The binder covers a mixed surface on a HAD family hydrolase from Bacillales: a helix bearing charged side chains, a short exposed strand, and the loops and helices around them. The binder is a nanobody of 118 residues, numbered sequentially rather than by an antibody scheme. All structures and binding effects here are computed, and none has been measured.

Target sequence: MRGLKRYNDSNYIFFDNTKKTIQGLKEKYKIGVISDTDPSIKRVLKNAGIYDYFDTMTLSFELGESKPSLGMFRHALEAMNLPAIETVFIDDYEKNLDSASTLGMQSILILSRPNSDETTKHLNIKKFSDLLLYL

Starting nanobody: QVQLVESGGGLVQAGGSLRLSCAASRSISIYYIMGWYRQAPGKQRELVADITRSGSAYYADSVKGRFTIARDNAKNTAYLQMNSLKPEDTAVYYCNAIVGPKDVSRLWGQGTQVTVSS

Backbone model:
């Protein structure tokens, strides 16, 4: 069983096909959220109709720490009940990916903003829906 | 409803040992991470050690090699073995637990005093 972690979303903007992509990934994966956020994230996800697709949520306001702190990723891994090598962490900030990688998680950099810098250190994707091609 | 109760604190001379216990009122299988924080007078609360449900342990640099954390799910208890104690280890020690994979709560015990005399 493989786990999939959604990237930090400090702005609650949902791209086209986000729900469809999550639905497709759920057929094969556990899906979790790892986010530096406030309590409104849960209301936003419920209103968007996607809250129930997430198996886990590791949220900074509940844990009392934030990415790239290892505590966020250690909780996420424990909540998933999976070995780190069987998980993929997707985020738009390279330092968060670097931190997760120290625990053995696989990583994907999403270039979701204009002017996002590409890297050779992690697999890069431009759209959230690209996960359906690679996973 | 859910309570964490620390015990095992006290006065000890430098170089001595103490074993702290944290008893949970419910099965600790729901506690994804259990650990110990400490707070000395005038200082911020700091993480000392924690251990995940799967057994992965973390230690602050100041206690590595001297402190050992363990959890006993059958007894619903986490333990902190503190060896080679130093006066700078003097603090109130708080048990802490993180509950839930999705609606997460952080729970705190009442604290137990550890005093290390020189």

At the start, the nanobody's CDR1 and CDR2 cover the target helix carrying Arg74, His75, Glu78 and Ala79. CDR3 runs along the target's Met57 strand and reaches its Lys42, Tyr51, Glu62 and Leu63. Every mutation is in the nanobody, and each variant is built on and compared with the running best.

Y32L/Y58R replaces a CDR1 tyrosine resting on the target's Glu78 and Ala79 and a CDR2 tyrosine that only grazes its Arg74. The modelled interface improves, making this the running best. Leu32 keeps the tyrosine's partners, while Arg58 forms a salt bridge with the target's Glu65 and lies against Arg74 despite their like charges. The new bridge is a plausible cause, though neither mutation is tested alone.

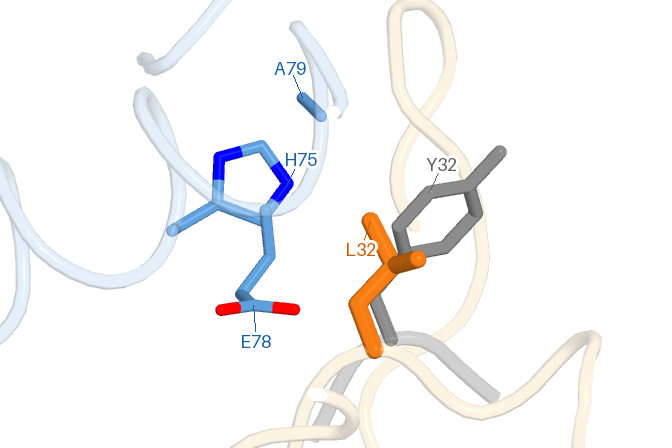
Y32L beside the target's His75, Glu78 and Ala79, with the old side chain gray, the new one orange and target residues blue. Dashes in these pictures mark polar contacts in a single prediction; the text follows the consensus of the predictions, so the two can differ.

I51L/S56G alters Ile51, which hardly reaches the target's Arg74, and Ser56, whose backbone hydrogen-bonds to it. Predicted affinity is essentially unchanged, and the pair is not kept. Leu51 is just as peripheral, and Gly56 retains the bond, which needs no side chain.

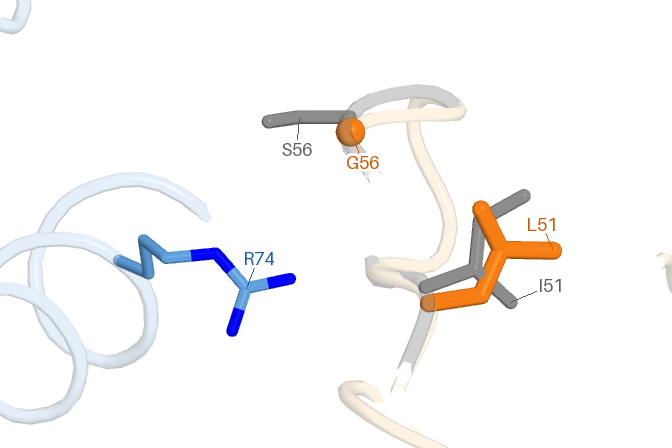
S56G and I51L near the target's Arg74.

L32R puts a charge where leucine sits against the target's Glu78 and Ala79. Predicted binding is much weaker. The arginine hydrogen-bonds to the target's Thr58 and the backbone of Met57 and His75, but the binder's Thr52 and Ser54 each lose a hydrogen bond to Glu78. The long side chain seems to disturb CDR2's hold on that glutamate.

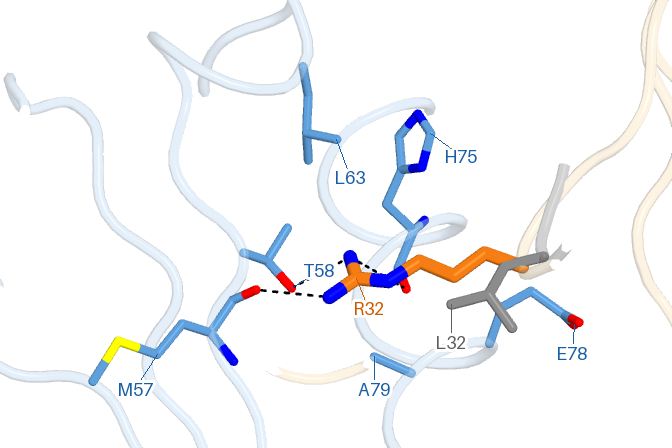
L32R among the target's Met57, Thr58, Leu63, His75, Glu78 and Ala79.

I98L/G100Q changes two CDR3 residues: Ile98, at the fringe of the target's Leu63 and His75, and Gly100, whose backbone hydrogen-bonds to His75. This variant is predicted to bind worse. Leu98 stays marginal and Gln100 loses the bond, which makes position 100 the likelier culprit.

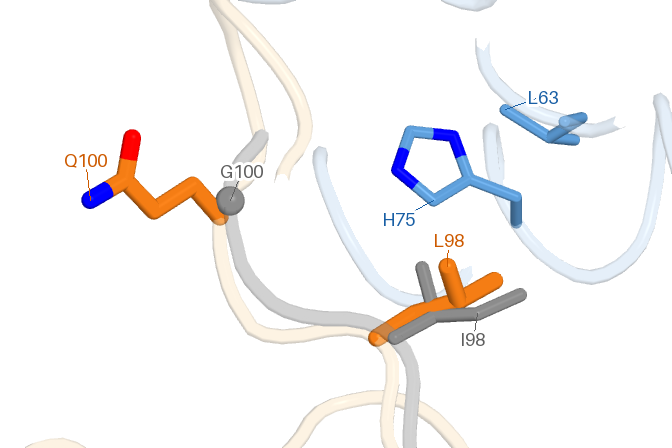
I98L and G100Q with the target's Leu63 and His75.

G100S changes only the glycine bonded to the target's His75. Predicted affinity decreases. Even serine loses that bond, suggesting that the loop needs glycine's flexibility or small size to bring its backbone into position.

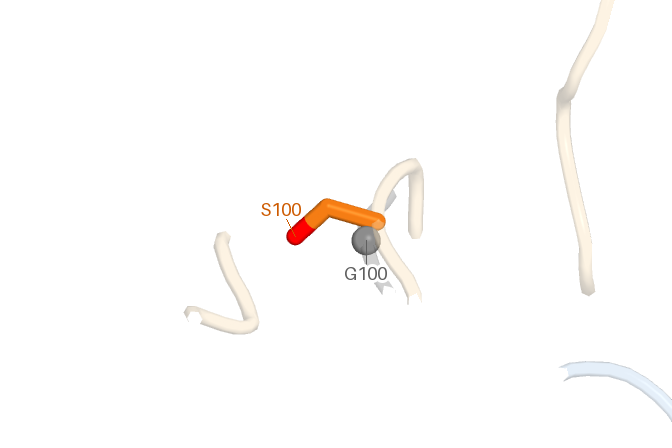
G100S, with no target residue close enough to be drawn.

K102G/D103N removes two charges. Lys102 lies along the target's Tyr51, Phe54 and Met57 and hydrogen-bonds to the backbone of Tyr51 and Phe54, while Asp103 forms a salt bridge with its Lys42. The modelled interface deteriorates sharply, and the nanobody can no longer be placed reliably. This end of CDR3 probably acts as an anchor, but the loss cannot be divided between the two mutations.

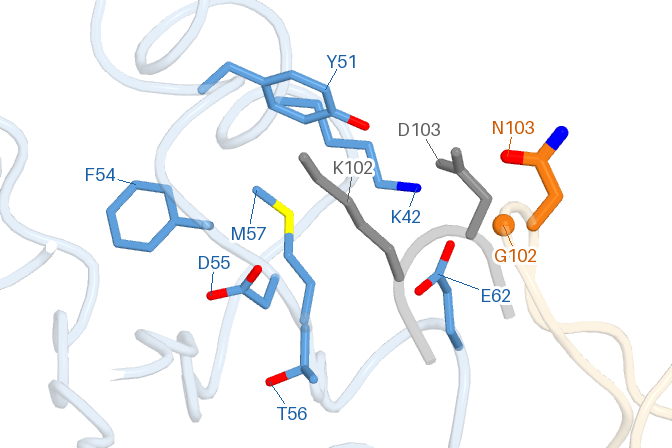
K102G/D103N laid onto the earlier design's pose, with the target's Lys42, Tyr51, Phe54, Met57 and Glu62 among the residues drawn.

P101T replaces a proline that touches the target's Ala79 and makes a backbone-to-backbone hydrogen bond with its Met57. Predicted binding is stronger, and this becomes the running best. Thr101 keeps the same contacts, so they do not explain the gain. Threonine favors extended backbones and may suit a segment lying beside a strand.

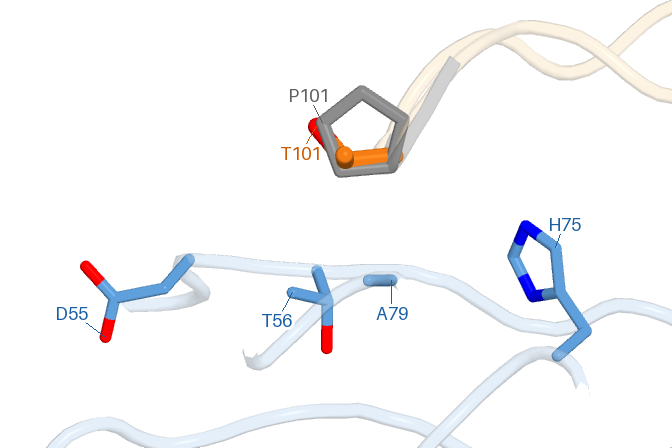
P101T near the target's Asp55, Thr56, His75 and Ala79.

V104M lengthens a CDR3 side chain that leans on the target's Glu62. Predicted affinity decreases. Methionine also reaches the target's Leu63 and His75, so the drop comes despite wider contact. A flexible chain may cost more to immobilize here than compact valine.

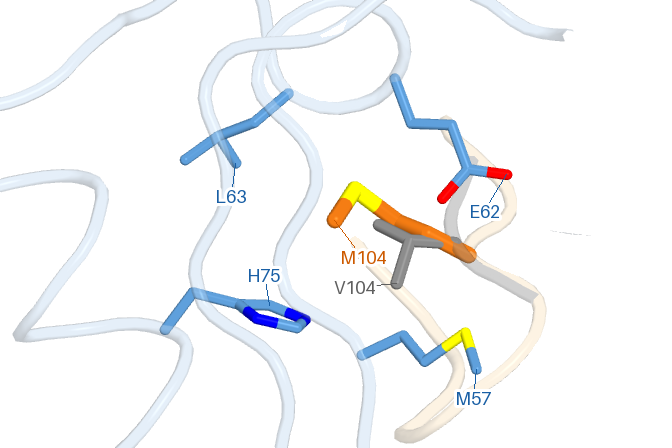
V104M with the target's Met57, Glu62, Leu63 and His75.

R58H/V104N swaps both the arginine bridging to the target's Glu65 and the valine against its Glu62. The result is predicted to bind far worse. His58 loses the bridge, and the binder's Arg53 loses its own to the target's Glu78. Asn104 hydrogen-bonds to the target's Glu62, His75 and Met57 backbone, but such bonds may not repay the cost of shedding water. Either mutation could contribute.

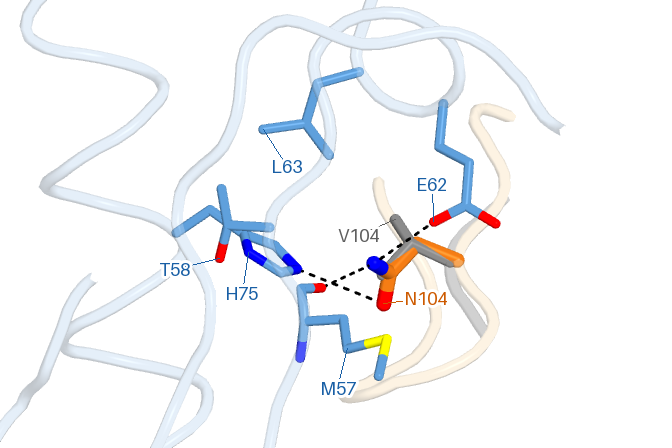
V104N with the target's Met57, Thr58, Glu62, Leu63 and His75.

D50F replaces the CDR2 aspartate that forms a salt bridge with the target's Arg74 and sits near the like-charged Glu65. Predicted binding is far weaker, with no trustworthy arrangement of the complex. Losing the charge pair and crowding a ring into its place probably outweigh any relief of repulsion.

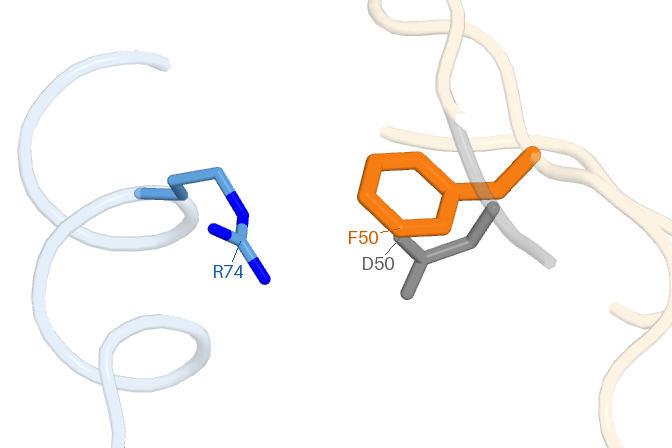
D50F beside the target's Arg74.

S54L/R58Q changes Ser54, which hydrogen-bonds to the target's Glu78 through both side chain and backbone, and Arg58, the partner of its Glu65. The modelled interface deteriorates. Leu54 keeps the backbone bond but has no hydroxyl to offer. Gln58 still touches the target's Arg74 but makes no salt bridge, and the binder's Arg53 loses its bridge to Glu78. Weaker polar pairing at either site could be responsible.

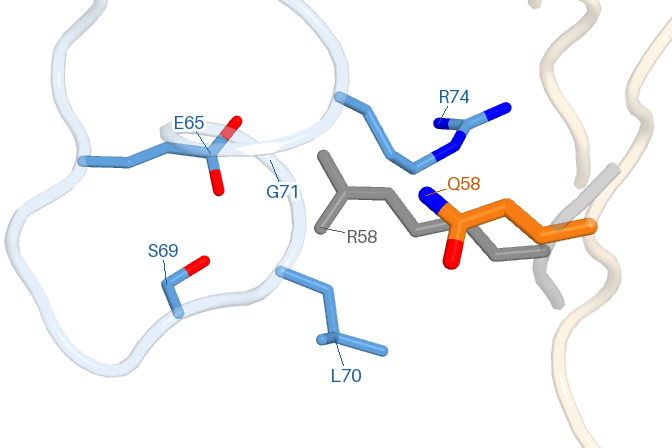
R58Q near the target's Glu65, Ser69, Leu70, Gly71 and Arg74.

R58Y/V104T restores the original tyrosine in place of the arginine paired with the target's Glu65, and puts a hydroxyl on the residue touching its Glu62. Predicted affinity decreases. Thr104 gains hydrogen bonds to the target's Glu62 and His75, while Tyr58 makes little contact and the bridge from the binder's Arg53 to Glu78 disappears again. Every replacement of Arg58 has shown that loss, hinting that it steadies CDR2, although each came with a second mutation.

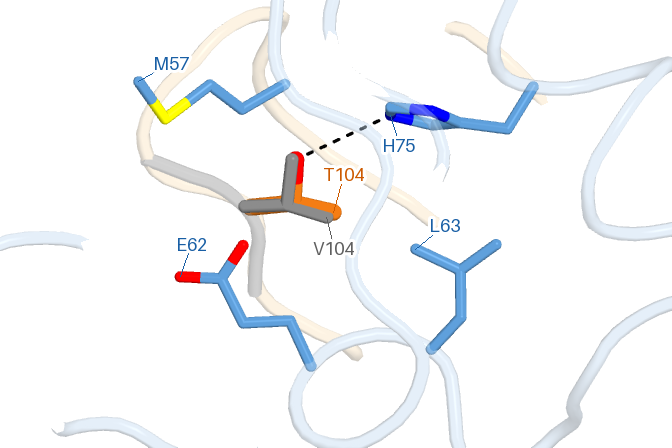
V104T with the target's Met57, Glu62, Leu63 and His75.

S56T adds a methyl group to the serine whose backbone binds the target's Arg74. Predicted binding stays about the same, and the running best stands. The bond survives as it did with glycine, so the choice among these small side chains appears to matter little.

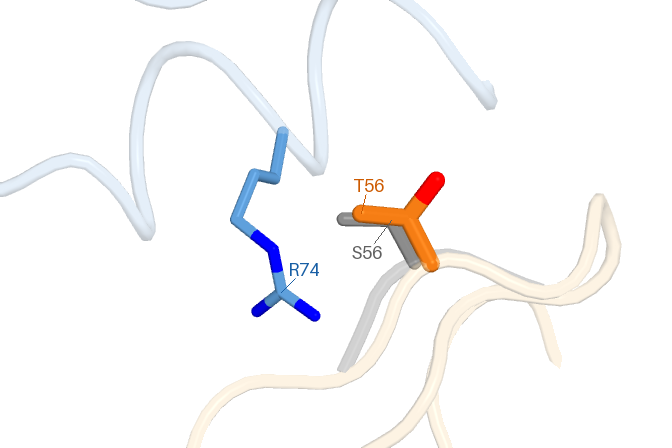
S56T next to the target's Arg74.

V104Q places an amide where valine meets the target's Glu62. The modelled interface deteriorates greatly. Glutamine hydrogen-bonds to the target's Glu62, His75 and Met57 backbone, so a list of contacts would make it look attractive. Taken with methionine, it suggests that this spot disfavors longer side chains, and that burying a polar group may add to the cost.

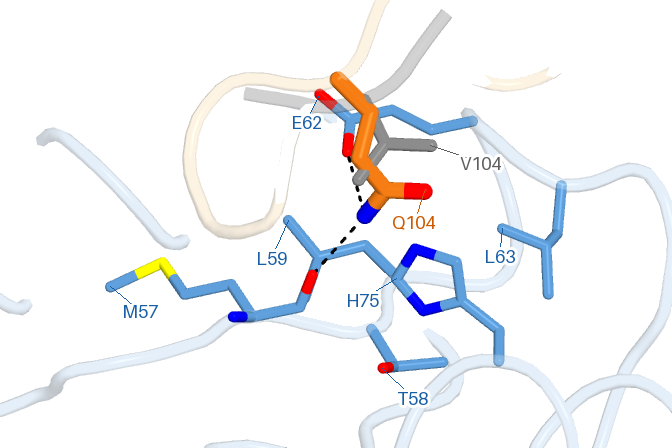
V104Q among the target's Met57, Thr58, Leu59, Glu62, Leu63 and His75.

K102W replaces the lysine that stretches along the target's Tyr51, Phe54 and Met57 and bonds to the backbone there. The variant is predicted to bind much worse, and its placement on the target becomes uncertain. A rigid indole probably cannot imitate a slender chain whose charged tip reaches backbone carbonyls. This time the loss belongs to position 102 alone.

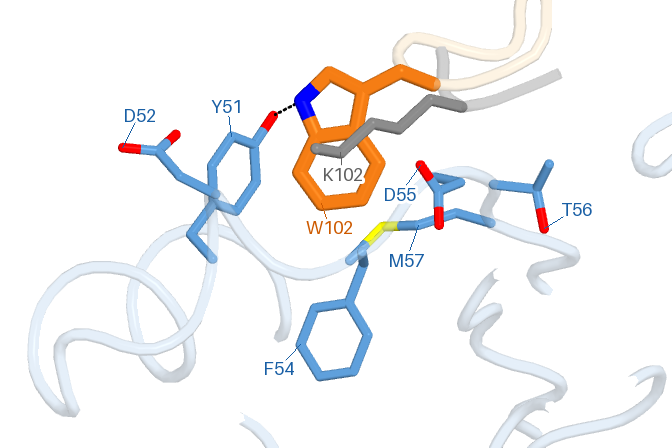
K102W with the target's Tyr51, Asp52, Phe54, Asp55, Thr56 and Met57.

G100F/R106G alters the glycine bonded to the target's His75 and the arginine that hydrogen-bonds to its Leu63 backbone. Predicted affinity decreases steeply, and no dependable binding geometry emerges. A ring is unlikely to fit where even serine is unfavorable, so the separate value of Arg106 remains unclear.

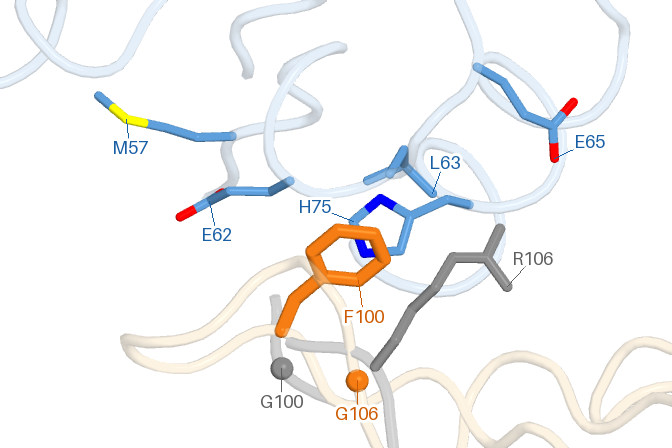
G100F/R106G laid onto the earlier design's pose, with the target's Met57, Glu62, Leu63, Glu65 and His75.

L32S shrinks the leucine covering the target's Glu78 and Ala79. Predicted binding is weaker. Serine loses Ala79, and the binder's Thr52 and Ser54 each give up a hydrogen bond to Glu78, as they did with arginine here. A medium-sized nonpolar residue seems to support the neighboring CDR2 contacts better than either.

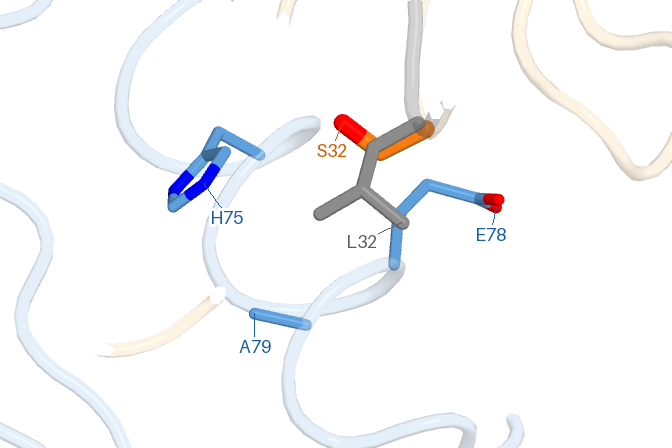
L32S beside the target's His75, Glu78 and Ala79.

The best design overall carries Y32L/Y58R/P101T. It is predicted to bind far better than the starting nanobody, and its interface is modelled with confidence.

Final nanobody: QVQLVESGGGLVQAGGSLRLSCAASRSISIYLIMGWYRQAPGKQRELVADITRSGSARYADSVKGRFTIARDNAKNTAYLQMNSLKPEDTAVYYCNAIVGTKDVSRLWGQGTQVTVSS

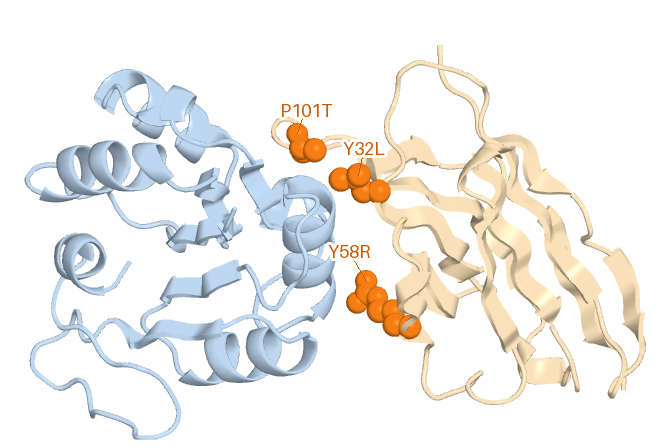
The whole final complex, with the target pale blue, the binder pale orange and side chains that differ from the start as orange spheres.

Along the target's helix, the predictions favor matched charges with nonpolar support. The binder's Asp50 pairs with the target's Arg74, and Arg58 with the nearby Glu65, though that arginine's benefit is never isolated. The binder's Thr52, Arg53 and Ser54 supply polar partners for the target's Glu78, while Leu32 covers Glu78 and Ala79. Binder position 56 works through its backbone and accepts glycine, serine or threonine.

In CDR3, the predictions favor glycine at 100 for the backbone bond to the target's His75, threonine over proline at 101 beside Met57, and lysine at 102 against Tyr51 and Phe54. They also favor a compact valine at 104, with Asp103 retained opposite the target's Lys42. They argue against side chains at 100, bulky aromatics at 50 or 102, arginine or serine at 32, and longer residues at 104. Extra hydrogen bonds alone are a poor guide on this surface, since several variants that add them are predicted to bind much worse.